Q: The target is a bacterial leucine-rich repeat domain-containing protein.

Target sequence: MPNIDELIRDRLSKDGQVLNLKAQFLREVGAIELVQKESLKEVRALDLSQNGIGDEGVKALAQSTVLVNLRNLNLASNSITDIGAKYLATSKHLTKLRSLQLVVNDISEQGEKMLRNSTDLLSLTSLKFRV

Starting binder: NDEPDELLNEPELLAQLERFKAAFREIQEKEPKSIAAYAKLLKRASRFVDKQKLSPEIEKQFKALYQQAMQAFSDQVKAAGSDWSGEFWREYYQ

Backbone model:
């Protein structure tokens, strides 16, 4: 299990708004633990690319009541499928999310449509599925 | 894609680690620029590890392999003209 507290200590910006966790081997279990950490309450930009998070890690992220200030989320290369896309599209908590990067995942055109047509992600203006 | 679904003991886990290492080396020898091949390997390794109970020492070894394969994957995506990490941060700061 990754040491989430150490990663946050080493990588969270001083103002608490930026966290770059690219390629930290979080996997599903690391993502589930991460999104519960109250120290992330002020995070606006979160890079979680290349972490093997999967659909269940995305579910925990989408249901997090901590990440309510998130504006930019990078989930590139995390083995996310249409199941994970649905969790994101129906999140009641990512209300400030403006930008969502999902390149190099396993999302079909149906999953893309769910995200583009989301009635819950009303702040979303940038959504990327391909390079 | 033929990874076991059951919980493995430590010798079996190390044997599977060596199979992932061999698969990574094969990609590097035969198709080193294949984004798809690295992505498939990373997906297989992640799904396998998520189903196992790893000691800290074995987890460290799987992490090292995953990071090497991820670096190779990222290098080839970048060489193909995509820099999604740089694009993400440029968008946030601009």
């Amino acid at each position: 299990m990754p040491n989430i507290d150490e990663l946050i200590r080493d990588r969270l910006s001083k103002d608490g708004q930026v966290l770059n966790l690219k390629a930290q081997f979080l996997r599903e279990v690391g993502a589930i633990e991460l999104v519960q950490k109250e120290s992330l309450k002020e995070v606006r930009a979160l890079d979680l690319s290349q972490n093997g998070i999967g659909d269940e890690g995305v579910k925990a992220l989408a249901q997090s009541t901590v990440l309510v200030n998130l504006r930019n989320l990078n989930l590139a290369s995390n083995s996310i499928t249409d199941i994970g896309a649905k969790y994101l599209a129906t999140s009641k908590h990512l209300t400030k999310l403006r930008s969502l990067q999902l390149v190099v995942n396993d999302i079909s055109e149906q999953g893309e449509k769910m995200l583009r047509n989301s009635t819950d992600l009303l702040s979303l203006t940038s959504l990327k599925f391909r390079v | 894609n033929d990874e076991p679904d059951e919980l493995l003991n430590e010798p079996e886990l190390l044997a599977q680690l060596e199979r992932f290492k061999a698969a990574f080396r094969e990609i590097q020898e035969k198709e080193p620029k294949s984004i798809a091949a690295y992505a498939k390997l990373l997906k297989r390794a992640s799904r396998f590890v998520d189903k196992q109970k790893l000691s800290p020492e074995i987890e460290k070894q799987f992490k090292a392999l995953y990071q090497q394969a991820m670096q190779a994957f990222s290098d080839q995506v970048k060489a193909a003209g995509s820099d999604w990490s740089g694009e993400f941060w440029r968008e946030y700061y601009q």

All structures and binding outcomes here are computed predictions, with nothing measured experimentally.

The first step is F88K, in the binder's fourth helix. How does it fare?

A: It ranks worse than the start. Phe88 lies against the target's Leu46, Asp47, Asn72, Leu73 and Asn74, and with lysine the binder cannot be placed reliably. A flexible, charged chain probably covers these strands poorly compared with a flat ring.

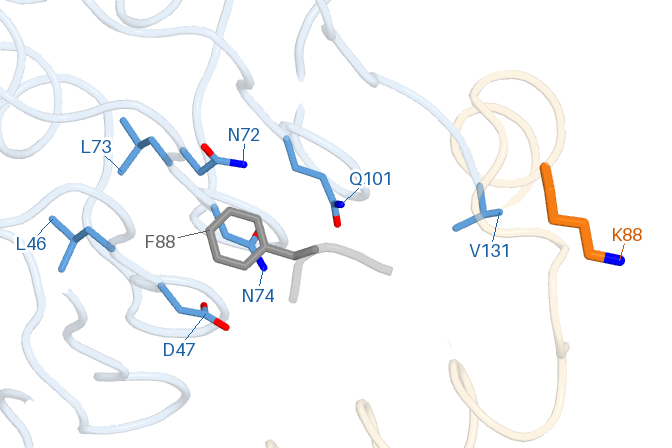
F88K, with the old side chain gray, the new one orange and target residues blue, including Leu46, Asp47 and Asn74. Dashes in these pictures mark polar contacts in a single prediction; a bond that most other predictions lack is treated as absent in the text.

Q: And F88L, which keeps that position hydrophobic?

A: That also ranks worse, and the binding mode is again uncertain. Hydrophobicity alone seems insufficient, perhaps because leucine cannot span the surface that the ring covers.

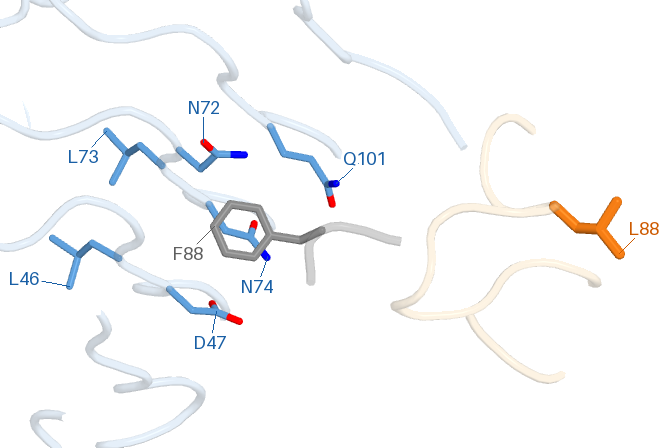
F88L beside the target's Leu46, Asp47, Asn72, Leu73 and Asn74.

Q: What about Y66R, in the third helix?

A: The variant ranks worse. Tyr66 rests against the target's Phe25 and hydrogen-bonds to its Gly52 backbone. Arginine yields no dependable placement, which suggests it cannot replace that pairing of ring and hydroxyl.

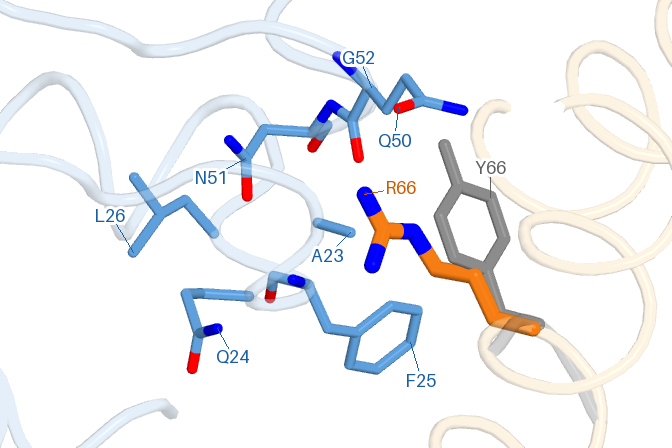
Y66R near the target's Phe25, Gln50 and Gly52.

Q: How does F62M do, a turn earlier?

A: It ranks about the same, so the start remains the working design. Phe62 touches the target's Phe25, whereas methionine finds no lasting partner. That ring contact appears dispensable.

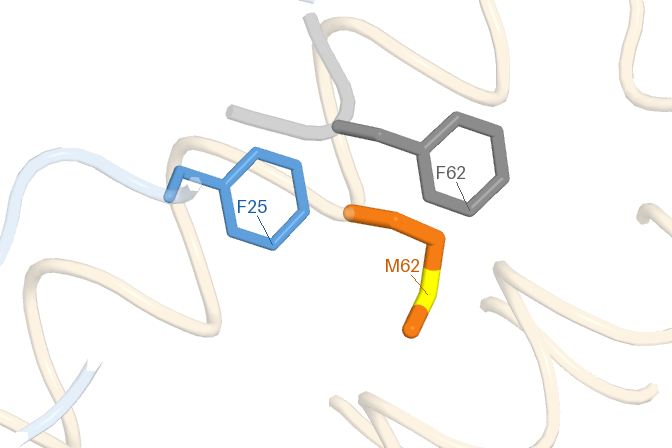
F62M with the target's Phe25.

Q: What comes of M70F, in the same helix?

A: The ranking hardly moves, and methionine stays. Phenylalanine keeps the contact with the target's Gln50 and adds its Ser77. Elsewhere, gains and losses may cancel: the binder's Tyr66, for example, gains a hydrogen bond to target Ser77 but leaves target Phe25.

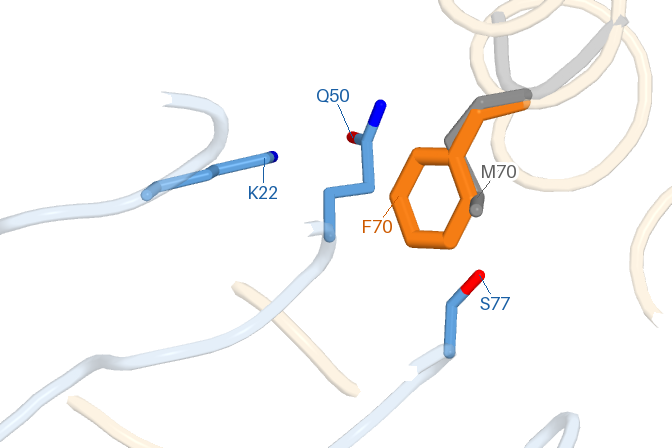
M70F among the target's Lys22, Gln50 and Ser77.

Q: And Y92E, in the fourth helix?

A: This mutation ranks worse. Tyr92 covers the target's Val18, Arg44, Ala45 and Asn72, and with glutamate the modelled complex becomes unreliable. Despite the arginine's positive charge, this patch seems to prefer a broad ring to an acid.

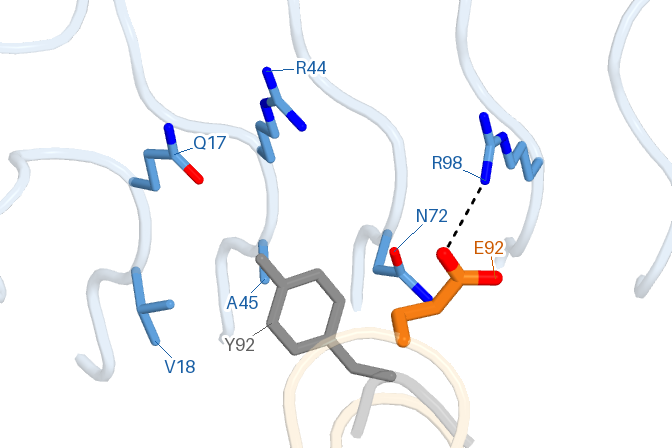
Y92E facing the target's Val18, Arg44, Ala45 and Asn72.

Q: K63D reverses a charge in the third helix. What happens?

A: It ranks worse. Lys63 leans on the target's Phe25, while the aspartate variant has no trustworthy placement. A short, negatively charged side chain may be a poor neighbor for that ring.

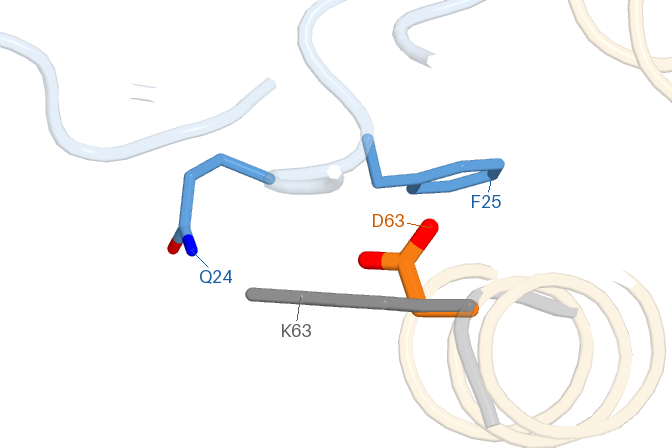
K63D beside the target's Gln24 and Phe25.

Q: What does adding a hydroxyl with F88Y do?

A: The design ranks worse, and its binding mode is unclear. The target surface around Leu46 and Leu73, where Phe88 sits, may lack room or a partner for the hydroxyl. Together with lysine and leucine, this points to a specific fit for phenylalanine.

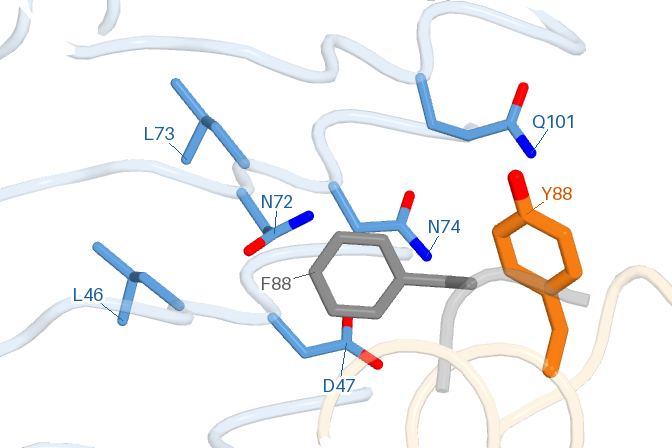
F88Y with the target's Leu46, Asp47, Asn72, Leu73 and Asn74.

Q: How about S85Q, early in the fourth helix?

A: It ranks level with the working design and is not kept. Ser85 only grazes the target's Lys22, Asp47 and Asn74, whereas glutamine lies against Lys22 and hydrogen-bonds to Asp47. However, the binder's Trp89 loses its own bond to that aspartate, so this may be an even trade.

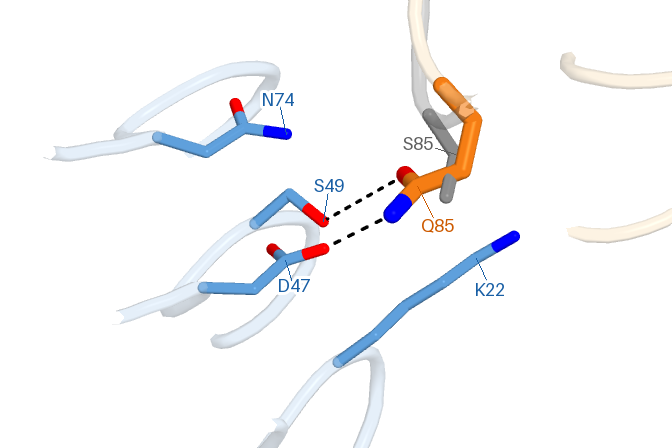
S85Q near the target's Lys22, Asp47, Ser49 and Asn74.

Q: Back in the third helix, what about K63A?

A: There is no real change in rank, so lysine stays. Alanine still touches the target's Phe25. The positive charge therefore seems unnecessary, and the K63D result more likely reflects what aspartate introduces.

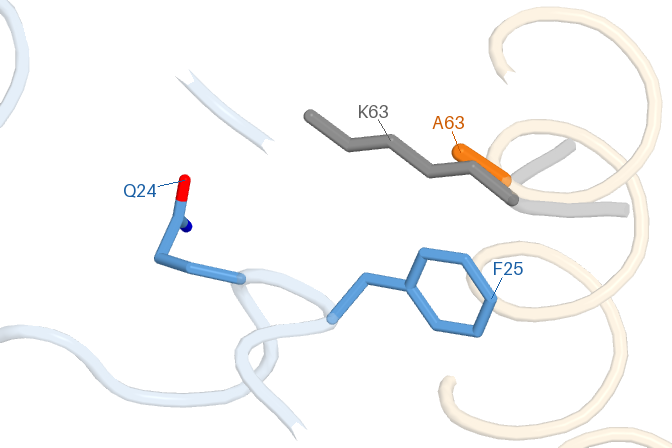
K63A beside the target's Gln24 and Phe25.

Q: Further along that helix, how does F73E fare?

A: It ranks far better and becomes the working design. Phe73 rests on the target's Val104, while glutamate instead hydrogen-bonds to the target's Gln50 and Ser77. Their amide and hydroxyl can both donate to a carboxylate, which plausibly explains the gain. Val104 stays covered, now by the binder's Ile35, and the binder's Lys43 and Met70 gain contacts with target Ser79 and Ala23, respectively.

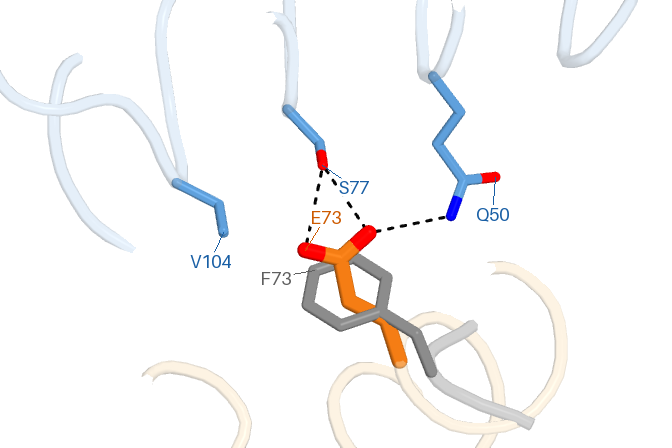
F73E among the target's Gln50, Ser77 and Val104.

Q: With Glu73 in place, what does F62S do?

A: It ranks worse. Phe62 now only brushes the target's Phe25, and serine makes no consistent contact, so direct contacts explain little. The binder's Glu59 also loses its salt bridge to target Arg27. Since methionine is tolerated in the starting design, hydrophobic bulk here may support the binder's own helices.

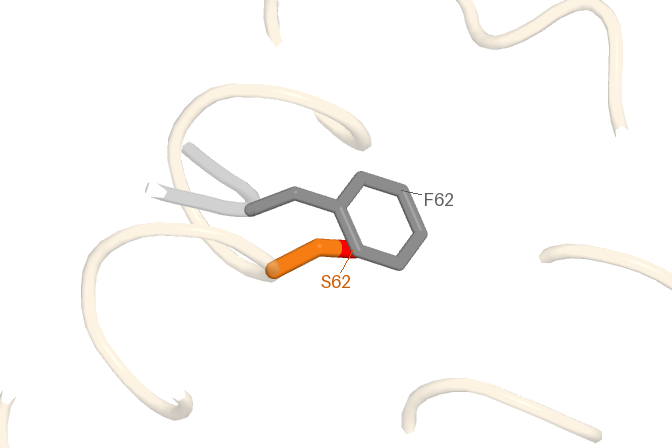
F62S, with no target residue near enough to be drawn.

Q: And D50N, in the loop after the second helix?

A: The two rank about equally, and aspartate stays. Asp50 forms a salt bridge with the target's Arg27 but sits near its similarly charged Glu28. Asparagine touches Glu28 and hydrogen-bonds to its backbone. Removing an attraction and a repulsion together may leave little net effect.

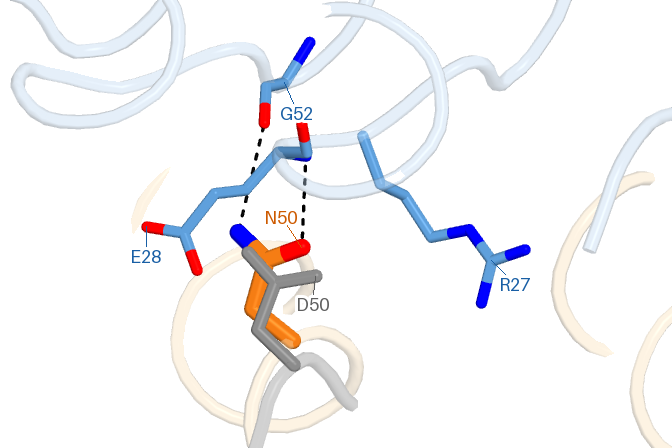
D50N near the target's Arg27, Glu28 and Gly52.

Q: What about A39V, within the second helix?

A: It ranks much the same and is set aside. Alanine skims the target's Val104 and valine skims its Ser77. Some contacts shift elsewhere, but neither side chain engages the target much.

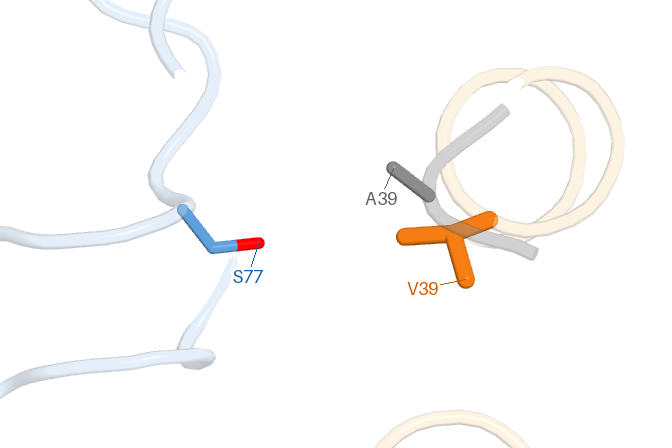
A39V with the target's Ser77.

Q: V49G removes a side chain from the loop after that helix. What follows?

A: It ranks better and joins F73E in the working design. Val49 presses against the target's Arg27, which glycine scarcely reaches. Instead, the backbones of binder Ser46 and Phe48 hydrogen-bond to Arg27, and binder Gln67 meets target Phe25. Glycine's small size and flexibility may let the backbone settle around the arginine. The gain comes even though the binder's Asp50 and Glu59 lose their salt bridges to Arg27, and Ser46 its bond to target Gly52.

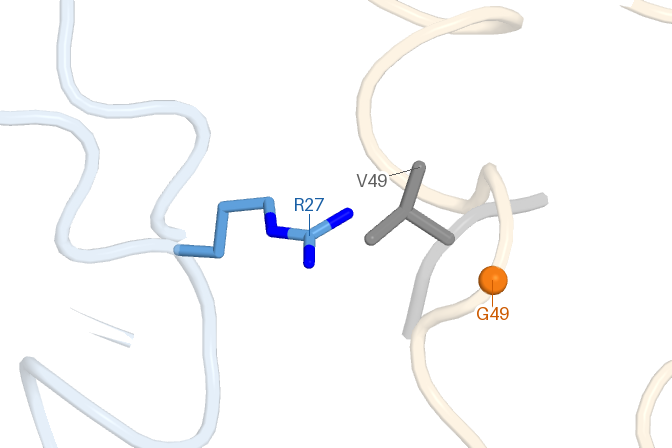
V49G beside the target's Arg27.

Q: How does E87L do, in the fourth helix?

A: It ranks worse than the new working design. Glu87 lightly touches the target's Gln101 and Lys128, while leucine holds no stable contact. Losing a loose attraction to the lysine may matter. The binder's Gln67 and Met70 also slip off target Phe25, and its Ser85 off target Lys22.

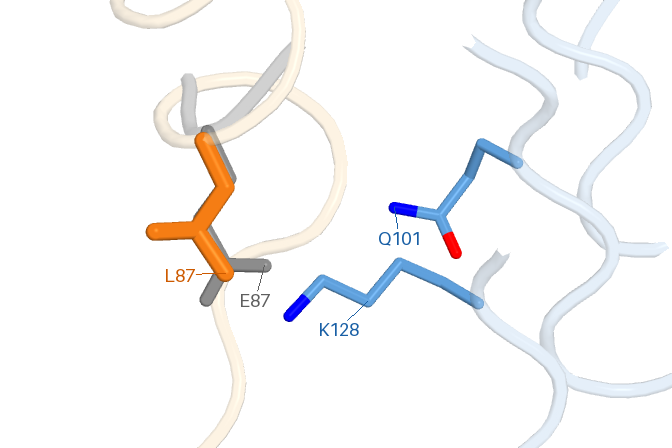
E87L near the target's Gln101 and Lys128.

Q: And A45I, in the second helix?

A: The rank is essentially unchanged, so alanine stays. Ala45 just reaches the target's Arg27, whereas isoleucine lies against its Phe25. The binder's Gln67 loses that ring, and the backbone bonding to Arg27 moves from binder Ser46 and Phe48 to Gly49, apparently a rearrangement without benefit.

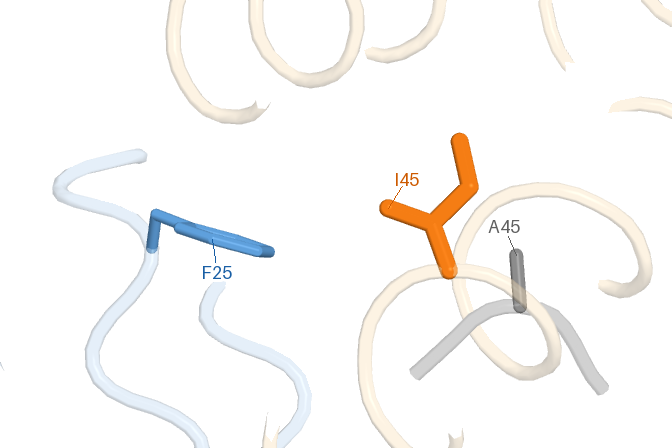
A45I with the target's Phe25.

Q: Which design ranks best overall?

A: The one carrying F73E and V49G, which ranks far better than the start and has a confidently predicted interface.

Final binder: NDEPDELLNEPELLAQLERFKAAFREIQEKEPKSIAAYAKLLKRASRFGDKQKLSPEIEKQFKALYQQAMQAESDQVKAAGSDWSGEFWREYYQ

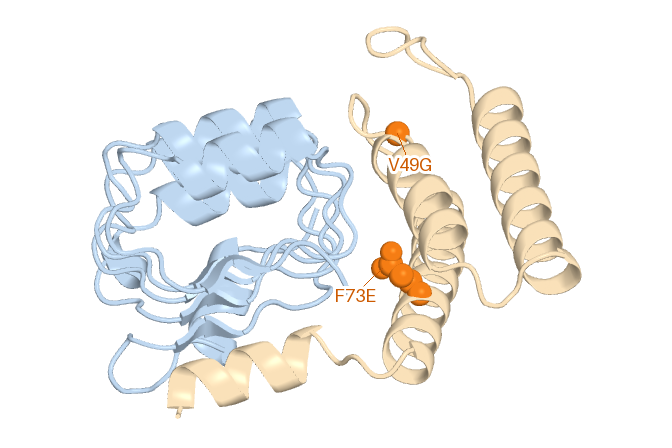
The whole final complex, with the target pale blue, the binder pale orange and side chains that differ from the start as orange spheres.

Q: What does this target want from a binder?

A: The predictions favor aromatic side chains from the binder's fourth helix across the target's strands. Phe88 is preferred over lysine, leucine and even tyrosine, and Tyr92 over glutamate. The binder's Trp84 and Trp89 also make broad contacts, and its Glu91 hydrogen-bonds to target Ser99 and Ser126, though no step tests these positions.

Along the target's loops, the predictions favor binder Tyr66 against target Phe25 and, especially, a hydrogen-bond acceptor, Glu73, facing target Gln50 and Ser77. They also favor glycine at binder position 49, with the nearby backbone engaging target Arg27, and a bulky hydrophobic residue at binder position 62.

They weigh against arginine at binder position 66, aspartate at 63, serine at 62 and leucine at 87. The larger side chains tried at 39, 45, 70 and 85 bring no predicted advantage, so a new contact is best judged alongside whatever it displaces.